# Reading a minibinder's interface with ribosomal protein bS6

The target, bacterial small ribosomal subunit protein bS6: MANNYETLVLLSPELAEDNRKEILSNLTSIVDREGGTMVETDDWGMRQLAYPVEKQTRGYYVRLVYTAPGALVAELERNIRITDGIYKFMTVKLAA

The starting minibinder, 83 residues long: PRELERITRDLLDADPYFSLEEPRVTPLPGGLVELRLWIYKRSDPESTITVFMGRFAANDPRVEDIVRIAVLDLRRMLRERFR

Predicted complex (target, then binder):
């Protein structure tokens, strides 16, 4: 059964636009190949942070909205954790 | 590492909307630690919110204050988006 998820990622402000696009494309490809469906990519852009993250005071937020089986989420999160340009993330299982 | 887990638990357990299931602080090379959280909405105990807070320098004398600020900011984001 597929569930609705949202994953908010914080990307390094030092990434060039092409590097950010490549990282996001890789993440969306994981969703597709592991049996999910992308619903929305919500680019929040560069934001001032409330606290330093990896010694940066700014970061680039992107919200990924997708449907997926639960096993996909673990694989997506594993790939995010090993991606150097992603500083943190938060995944929420949405109700509807 | 144990102190960072305690700080995180204390702040999230005091939250009226969210409950922390288990903080995980994992040591990394170079004096870094990773902080991961599993959070549930109190209104829906079957909900799941997984958070990777990132990597922190365990040898930074300010690391406890940085983590405290990070957890408070997480609480703000959770309340804005998921309460």
């Amino acid at each position: 059964m597929a569930n609705n998820y949202e994953t908010l990622v914080l990307l390094s402000p030092e990434l060039a636009e092409d590097n950010r696009k490549e990282i996001l494309s890789n993440l969306t490809s994981i969703v597709d190949r592991e049996g999910g469906t992308m619903v929305e990519t919500d680019d929040w852009g560069m934001r001032q942070l409330a606290y330093p993250v990896e010694k940066q005071t700014r970061g680039y937020y992107v919200r990924l909205v997708y449907t997926a089986p639960g096993a996909l989420v673990a694989e997506l999160e594993r790939n995010i954790r090993i991606t150097d340009g992603i500083y943190k993330f938060m995944t929420v299982k949405l109700a509807a | 590492p144990r102190e960072l887990e305690r700080i995180t638990r204390d702040l999230l357990d005091a939250d009226p909307y969210f409950s922390l299931e288990e903080p995980r602080v994992t040591p990394l090379p170079g004096g870094l630690v990773e902080l991961r959280l599993w959070i549930y909405k109190r209104s829906d105990p079957e909900s799941t919110i997984t958070v990777f807070m990132g990597r922190f320098a365990a040898n930074d004398p300010r690391v406890e204050d940085i983590v405290r600020i990070a957890v408070l900011d997480l609480r703000r984001m959770l309340r804005e988006r998921f309460r």

The binder's third strand pairs with a target strand through backbone hydrogen bonds to target F89, T91 and K93. Its second helix lies against target W44, A50, Y51, M90 and V92, while its second strand faces target R81. Both chains have an R81, so keep an eye on which is meant.

All structures here are modeled, and every effect on binding is a prediction rather than a measurement. Each step makes one or two replacements in the parent, the best binder so far, and is compared with it.

## The paired strand and the helix beside it

Q: What do T50S and R55E do together in the third strand?

A: They are predicted to weaken binding. In the parent, binder T50 hydrogen-bonds to target E77, and binder R55 to the backbone of target R81. The variant cannot be placed reliably, so its contacts are unknown.

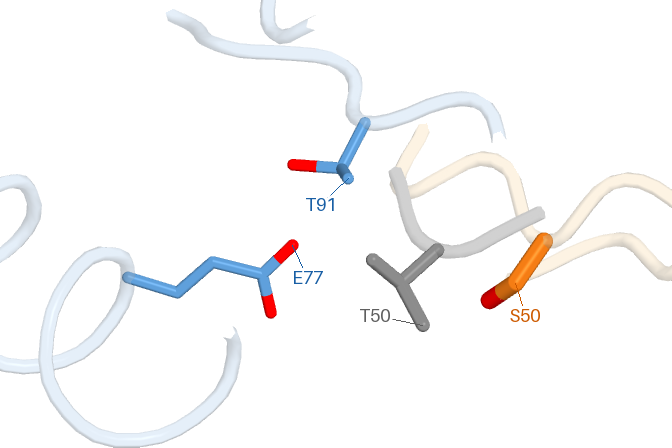
T50S near target E77 and T91, with the old side chain gray, the new one orange and target residues blue. Throughout, dashed lines are the polar contacts of just the one model drawn; the text counts only contacts that most of the models share.

Q: And R55E alone?

A: Predicted binding is again reduced, with no dependable pose. Glutamate cannot donate the hydrogen bond that arginine offers the target backbone, which may explain the loss.

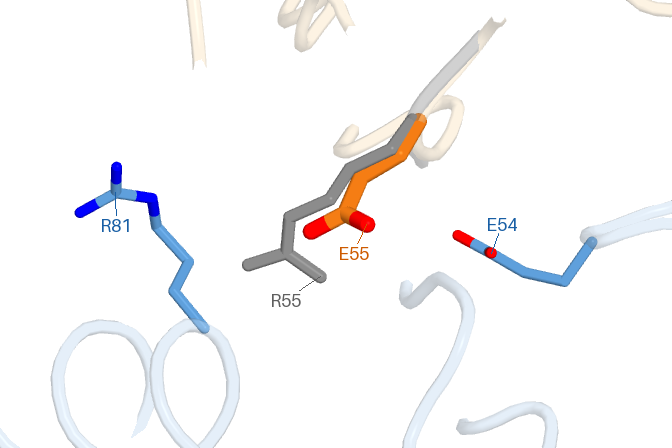
R55E laid onto the parent's pose, near target E54 and R81.

Q: How does L74F fare in the second helix?

A: It is predicted to weaken binding. The leucine only grazes target M90. A larger ring might disturb local packing, but the variant's placement is too uncertain to tell.

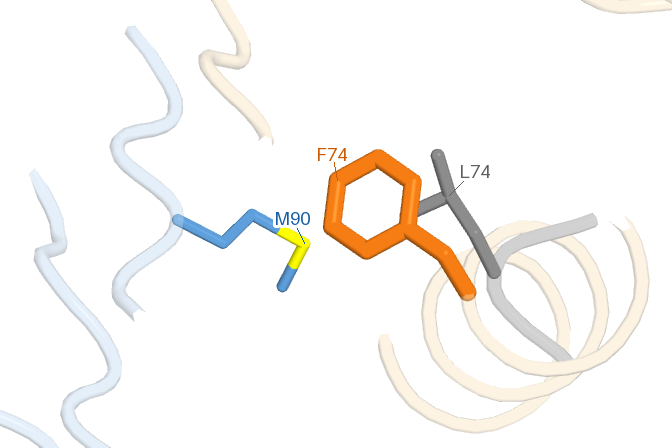
L74F beside target M90.

Q: What about R36K, in the second strand?

A: Predicted binding is essentially unchanged, and the parent stays. Binder R36 rests against target R81, positive beside positive. Lysine forms a salt bridge with target E77 instead, but keeps a positive charge in the area, perhaps offsetting the gain.

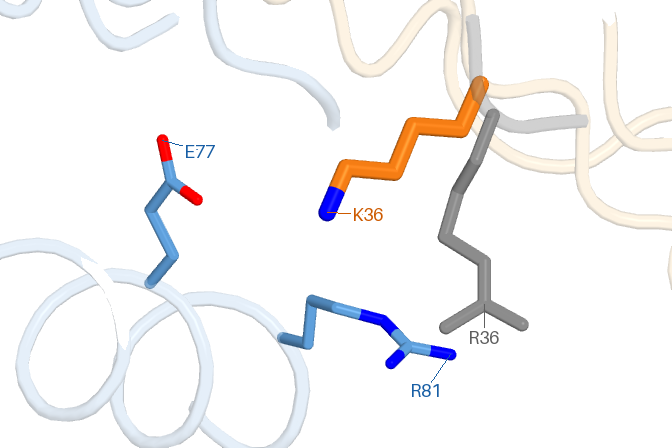
R36K with target E77 and R81.

## The helix tip and the strands

Q: What does F82D do at the end of the second helix?

A: It reduces predicted binding. Binder F82 lies against target E6 and V92. Aspartate removes the ring and would bring negative charge near that glutamate, a plausible penalty, though no trustworthy pose emerges.

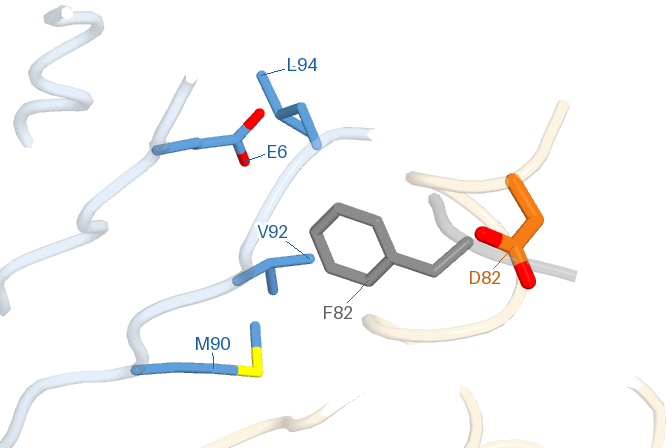
F82D laid onto the parent's pose, near target E6, M90, V92 and L94.

Q: What comes of pairing G54Y with R81N?

A: The pair is predicted to weaken binding. Binder G54, in the third strand, skims target Y87 and K88, while binder R81, in the helix, forms a salt bridge with target E6 and leans on target W44. Crowding or the lost charge could be responsible; the variant's pose is uncertain.

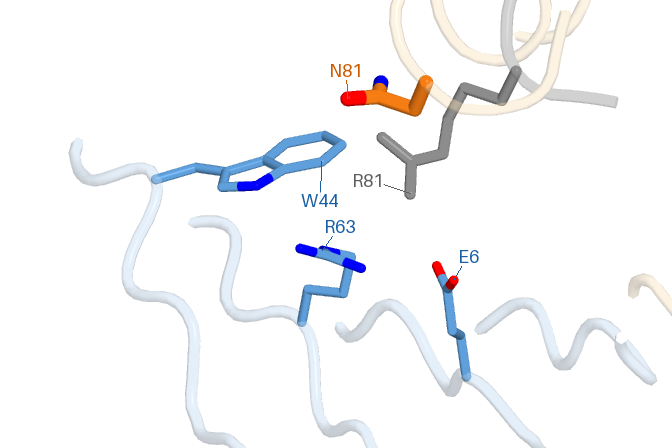
Binder R81N with target E6, W44 and R63.

Q: How about A70L with F82K, both in the helix?

A: Predicted binding is reduced, and the complex is again poorly defined. Leucine adds bulk where binder A70 meets target Y51, and lysine removes the ring beside target V92. Either could be costly.

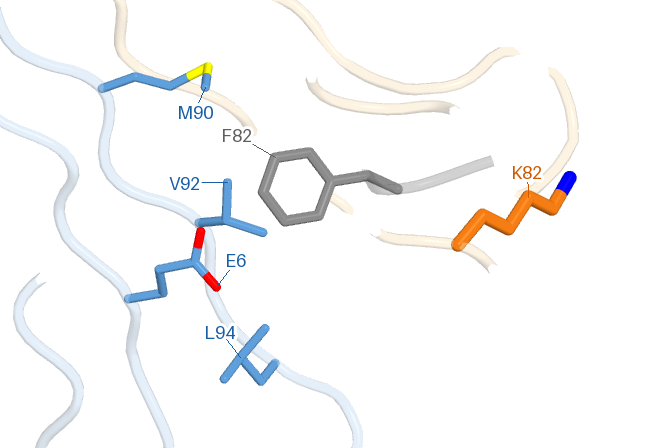
F82K laid onto the parent's pose, near target E6, M90, V92 and L94.

Q: What do F52N and F82Y do together?

A: Predicted binding is greatly improved, and this variant becomes the parent. Binder Y82 keeps the ring's contacts, adds a hydrogen bond to target E6 and also presses against target M90 and L94. In the third strand, binder N52 gives up packing with target K88 but retains the backbone bond to target F89. Binder R55 also gains a salt bridge with target E54. Neither replacement is tested alone, so the credit belongs to the pair.

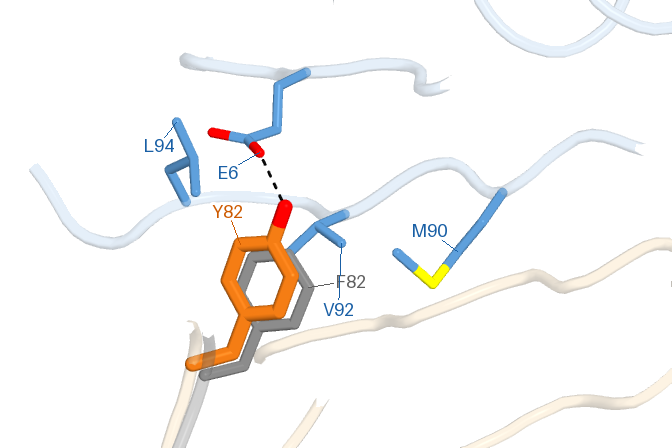
F82Y among target E6, M90, V92 and L94.

## Charged contacts and the middle of the strand

Q: What is the effect of R36D?

A: It is predicted to strengthen binding and is carried forward. Aspartate makes a salt bridge with target R81, where arginine had placed a like charge. Since lysine made little difference here, the sign of the charge probably matters most.

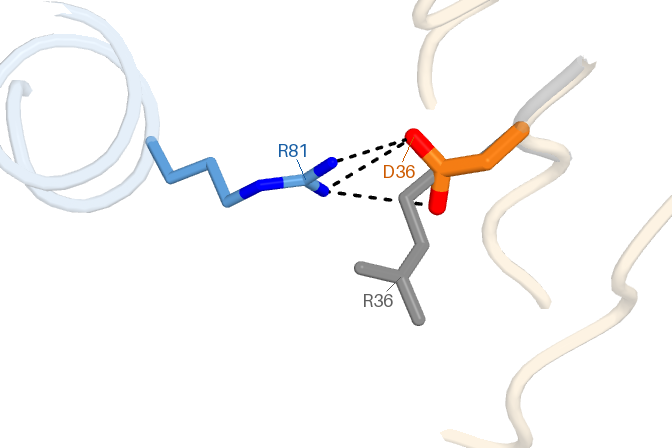
R36D beside target R81.

Q: How do M53I and R81D fare?

A: Predicted binding is sharply reduced. Binder position 53, in the third strand, hardly meets the target with either side chain. Binder D81 holds no lasting contact, losing target E6 and W44, and neighboring Y82 loses its hydrogen bond to target E6 and its packing against target V92. That points toward the helix tip, without clearing M53I.

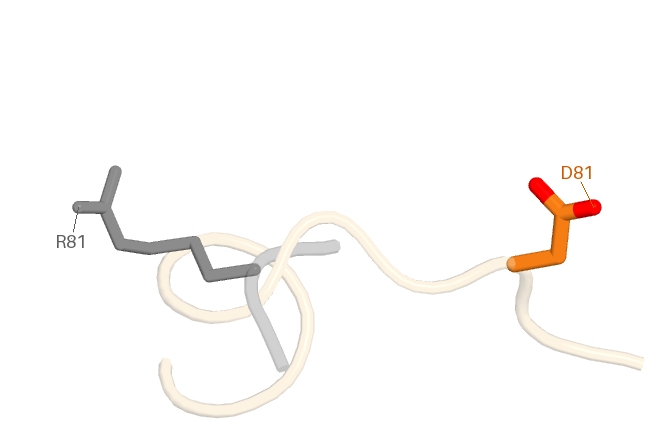
Binder R81D, with the parent laid onto the new pose and no target residue near enough to draw.

Q: What happens with N52G plus R55E?

A: They are predicted to weaken binding greatly. Glycine keeps the backbone bond to target F89 but has no side chain to pack there. Binder R55 only brushes target E54 in this parent, and glutamate sets a like charge beside it. Both changes may contribute.

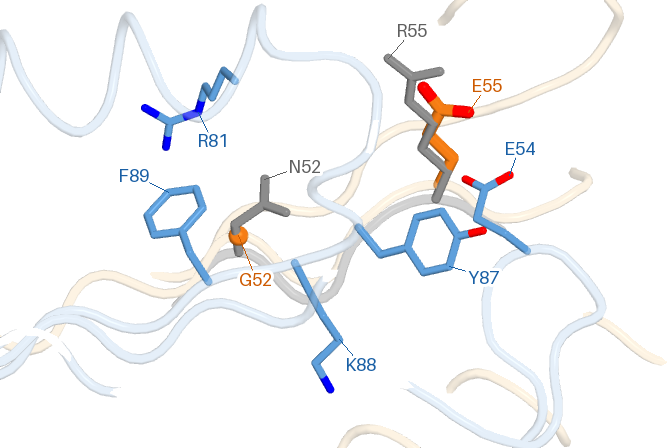
N52G and R55E with target E54, R81, Y87, K88 and F89.

Q: And T50Q with G54W, along the same strand?

A: Predicted binding is much reduced. Binder Q50 preserves the backbone bond to target T91, and binder W54 adds a hydrogen bond to target Y51 and packing against target K88. Other contacts appear too, but binder T48 loses its backbone bond to target K93. The added bulk may be pulling the paired strands apart at one end.

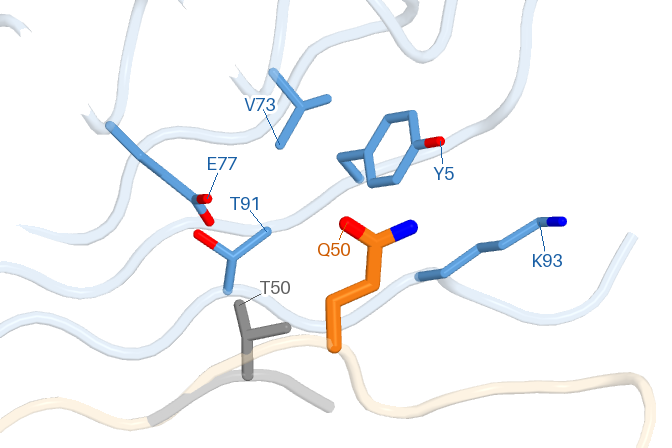
T50Q with target Y5, V73, E77, T91 and K93.

Q: What does R55M do?

A: It is predicted to weaken binding. Both side chains make only glancing contact with target E54, so the contacts explain little. With glutamate also faring poorly, a preference for positive charge is a reasonable inference.

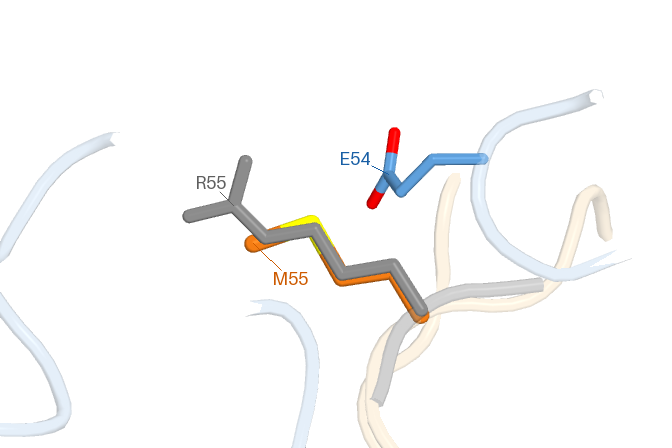
R55M near target E54.

Q: What follows from N52Q and R81E?

A: Predicted binding is reduced. Binder Q52 keeps the same contacts with target F89. Binder E81 stays against target W44 and trades a salt bridge with target E6 for one with target R63. That looks reasonable, and the contacts leave the loss unexplained.

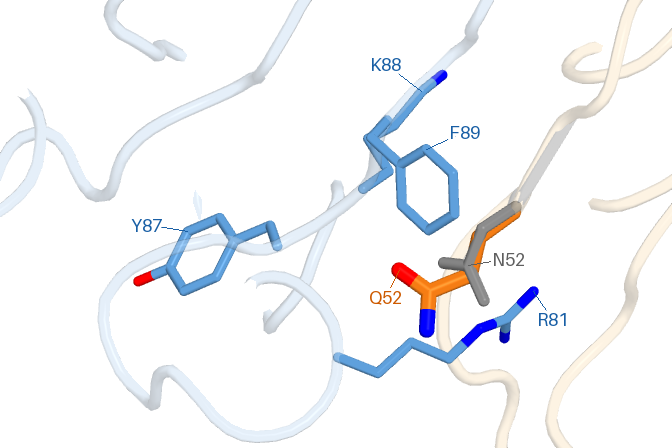
N52Q with target R81, Y87, K88 and F89.

## The target's loops

Q: How does D73V fare in the second helix?

A: It is predicted to weaken binding. Aspartate touches target A50, and valine reaches target Y51 as well, so lost contact is not the cause. Valine's poor fit to helices is one possibility.

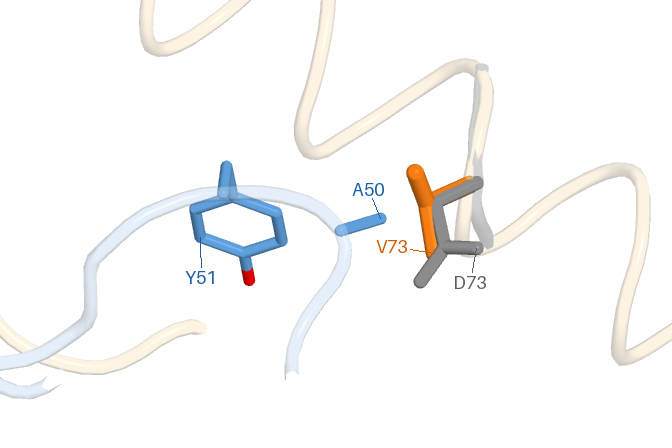
D73V beside target A50 and Y51.

Q: What does S47V do, early in the third strand?

A: It is predicted to strengthen binding greatly, and the variant becomes the parent. Serine has no persistent target contact, whereas valine nestles against target A95. Binder Y82 also shifts its packing from target M90 to L94. Valine's branched shape suits strands, which may add to the benefit.

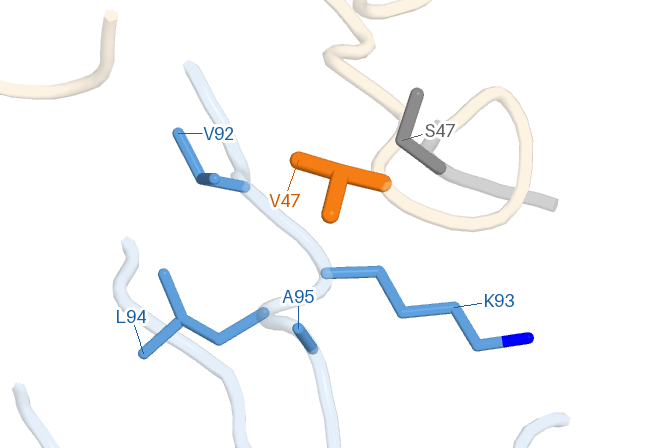
S47V with target V92, K93, L94 and A95.

Q: And V47Y at the same position?

A: Predicted binding is greatly reduced. Tyrosine leaves target A95 for target V92 and L94, while binder Y82 loses its packing against target E6 and L94. The two rings seem to compete for one patch.

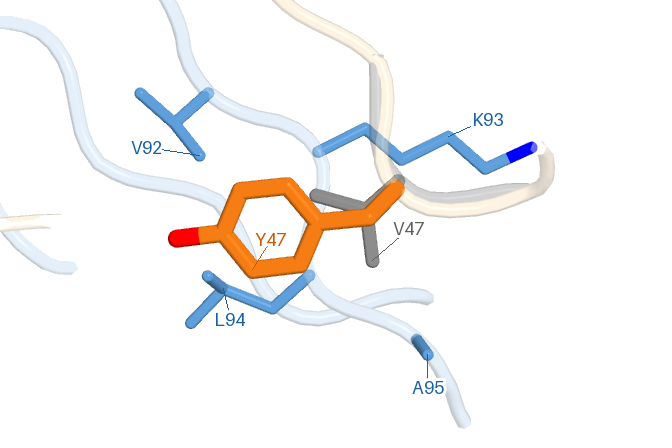
V47Y with target V92, K93, L94 and A95.

## The whole interface

The best design carries R36D, S47V, F52N and F82Y. Its predicted binding is greatly improved over the start, and its interface is modeled with confidence.

Its sequence: PRELERITRDLLDADPYFSLEEPRVTPLPGGLVELDLWIYKRSDPEVTITVNMGRFAANDPRVEDIVRIAVLDLRRMLRERYR

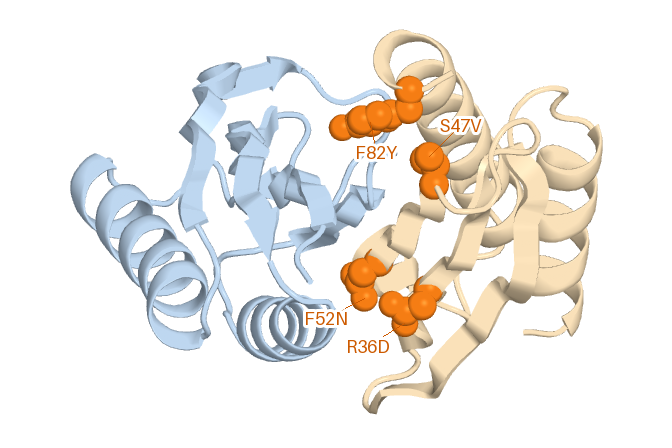
The final complex, with the target pale blue, the binder pale orange and side chains that differ from the start as orange spheres.

The predictions favor a binder whose T48, T50 and N52 pair their backbones with target K93, T91 and F89. Nonpolar binder I49, V51, M77 and L78 gather around target M90, while binder I69, A70 and D73 meet the target loop at A50 and Y51.

Around that core, they favor an acid at binder position 36 facing target R81, a compact nonpolar side chain at binder 47, and the combination of N52 with Y82, whose hydroxyl reaches target E6. Arginine is best kept at binder 55, and probably at binder 81, although that position changes only in pairs.

On the binder, they disfavor aromatic rings at 47 and 74, acids at 55 and 82, and valine at 73. Large rings at 54 also look unhelpful, with the caution that each comes with a second replacement.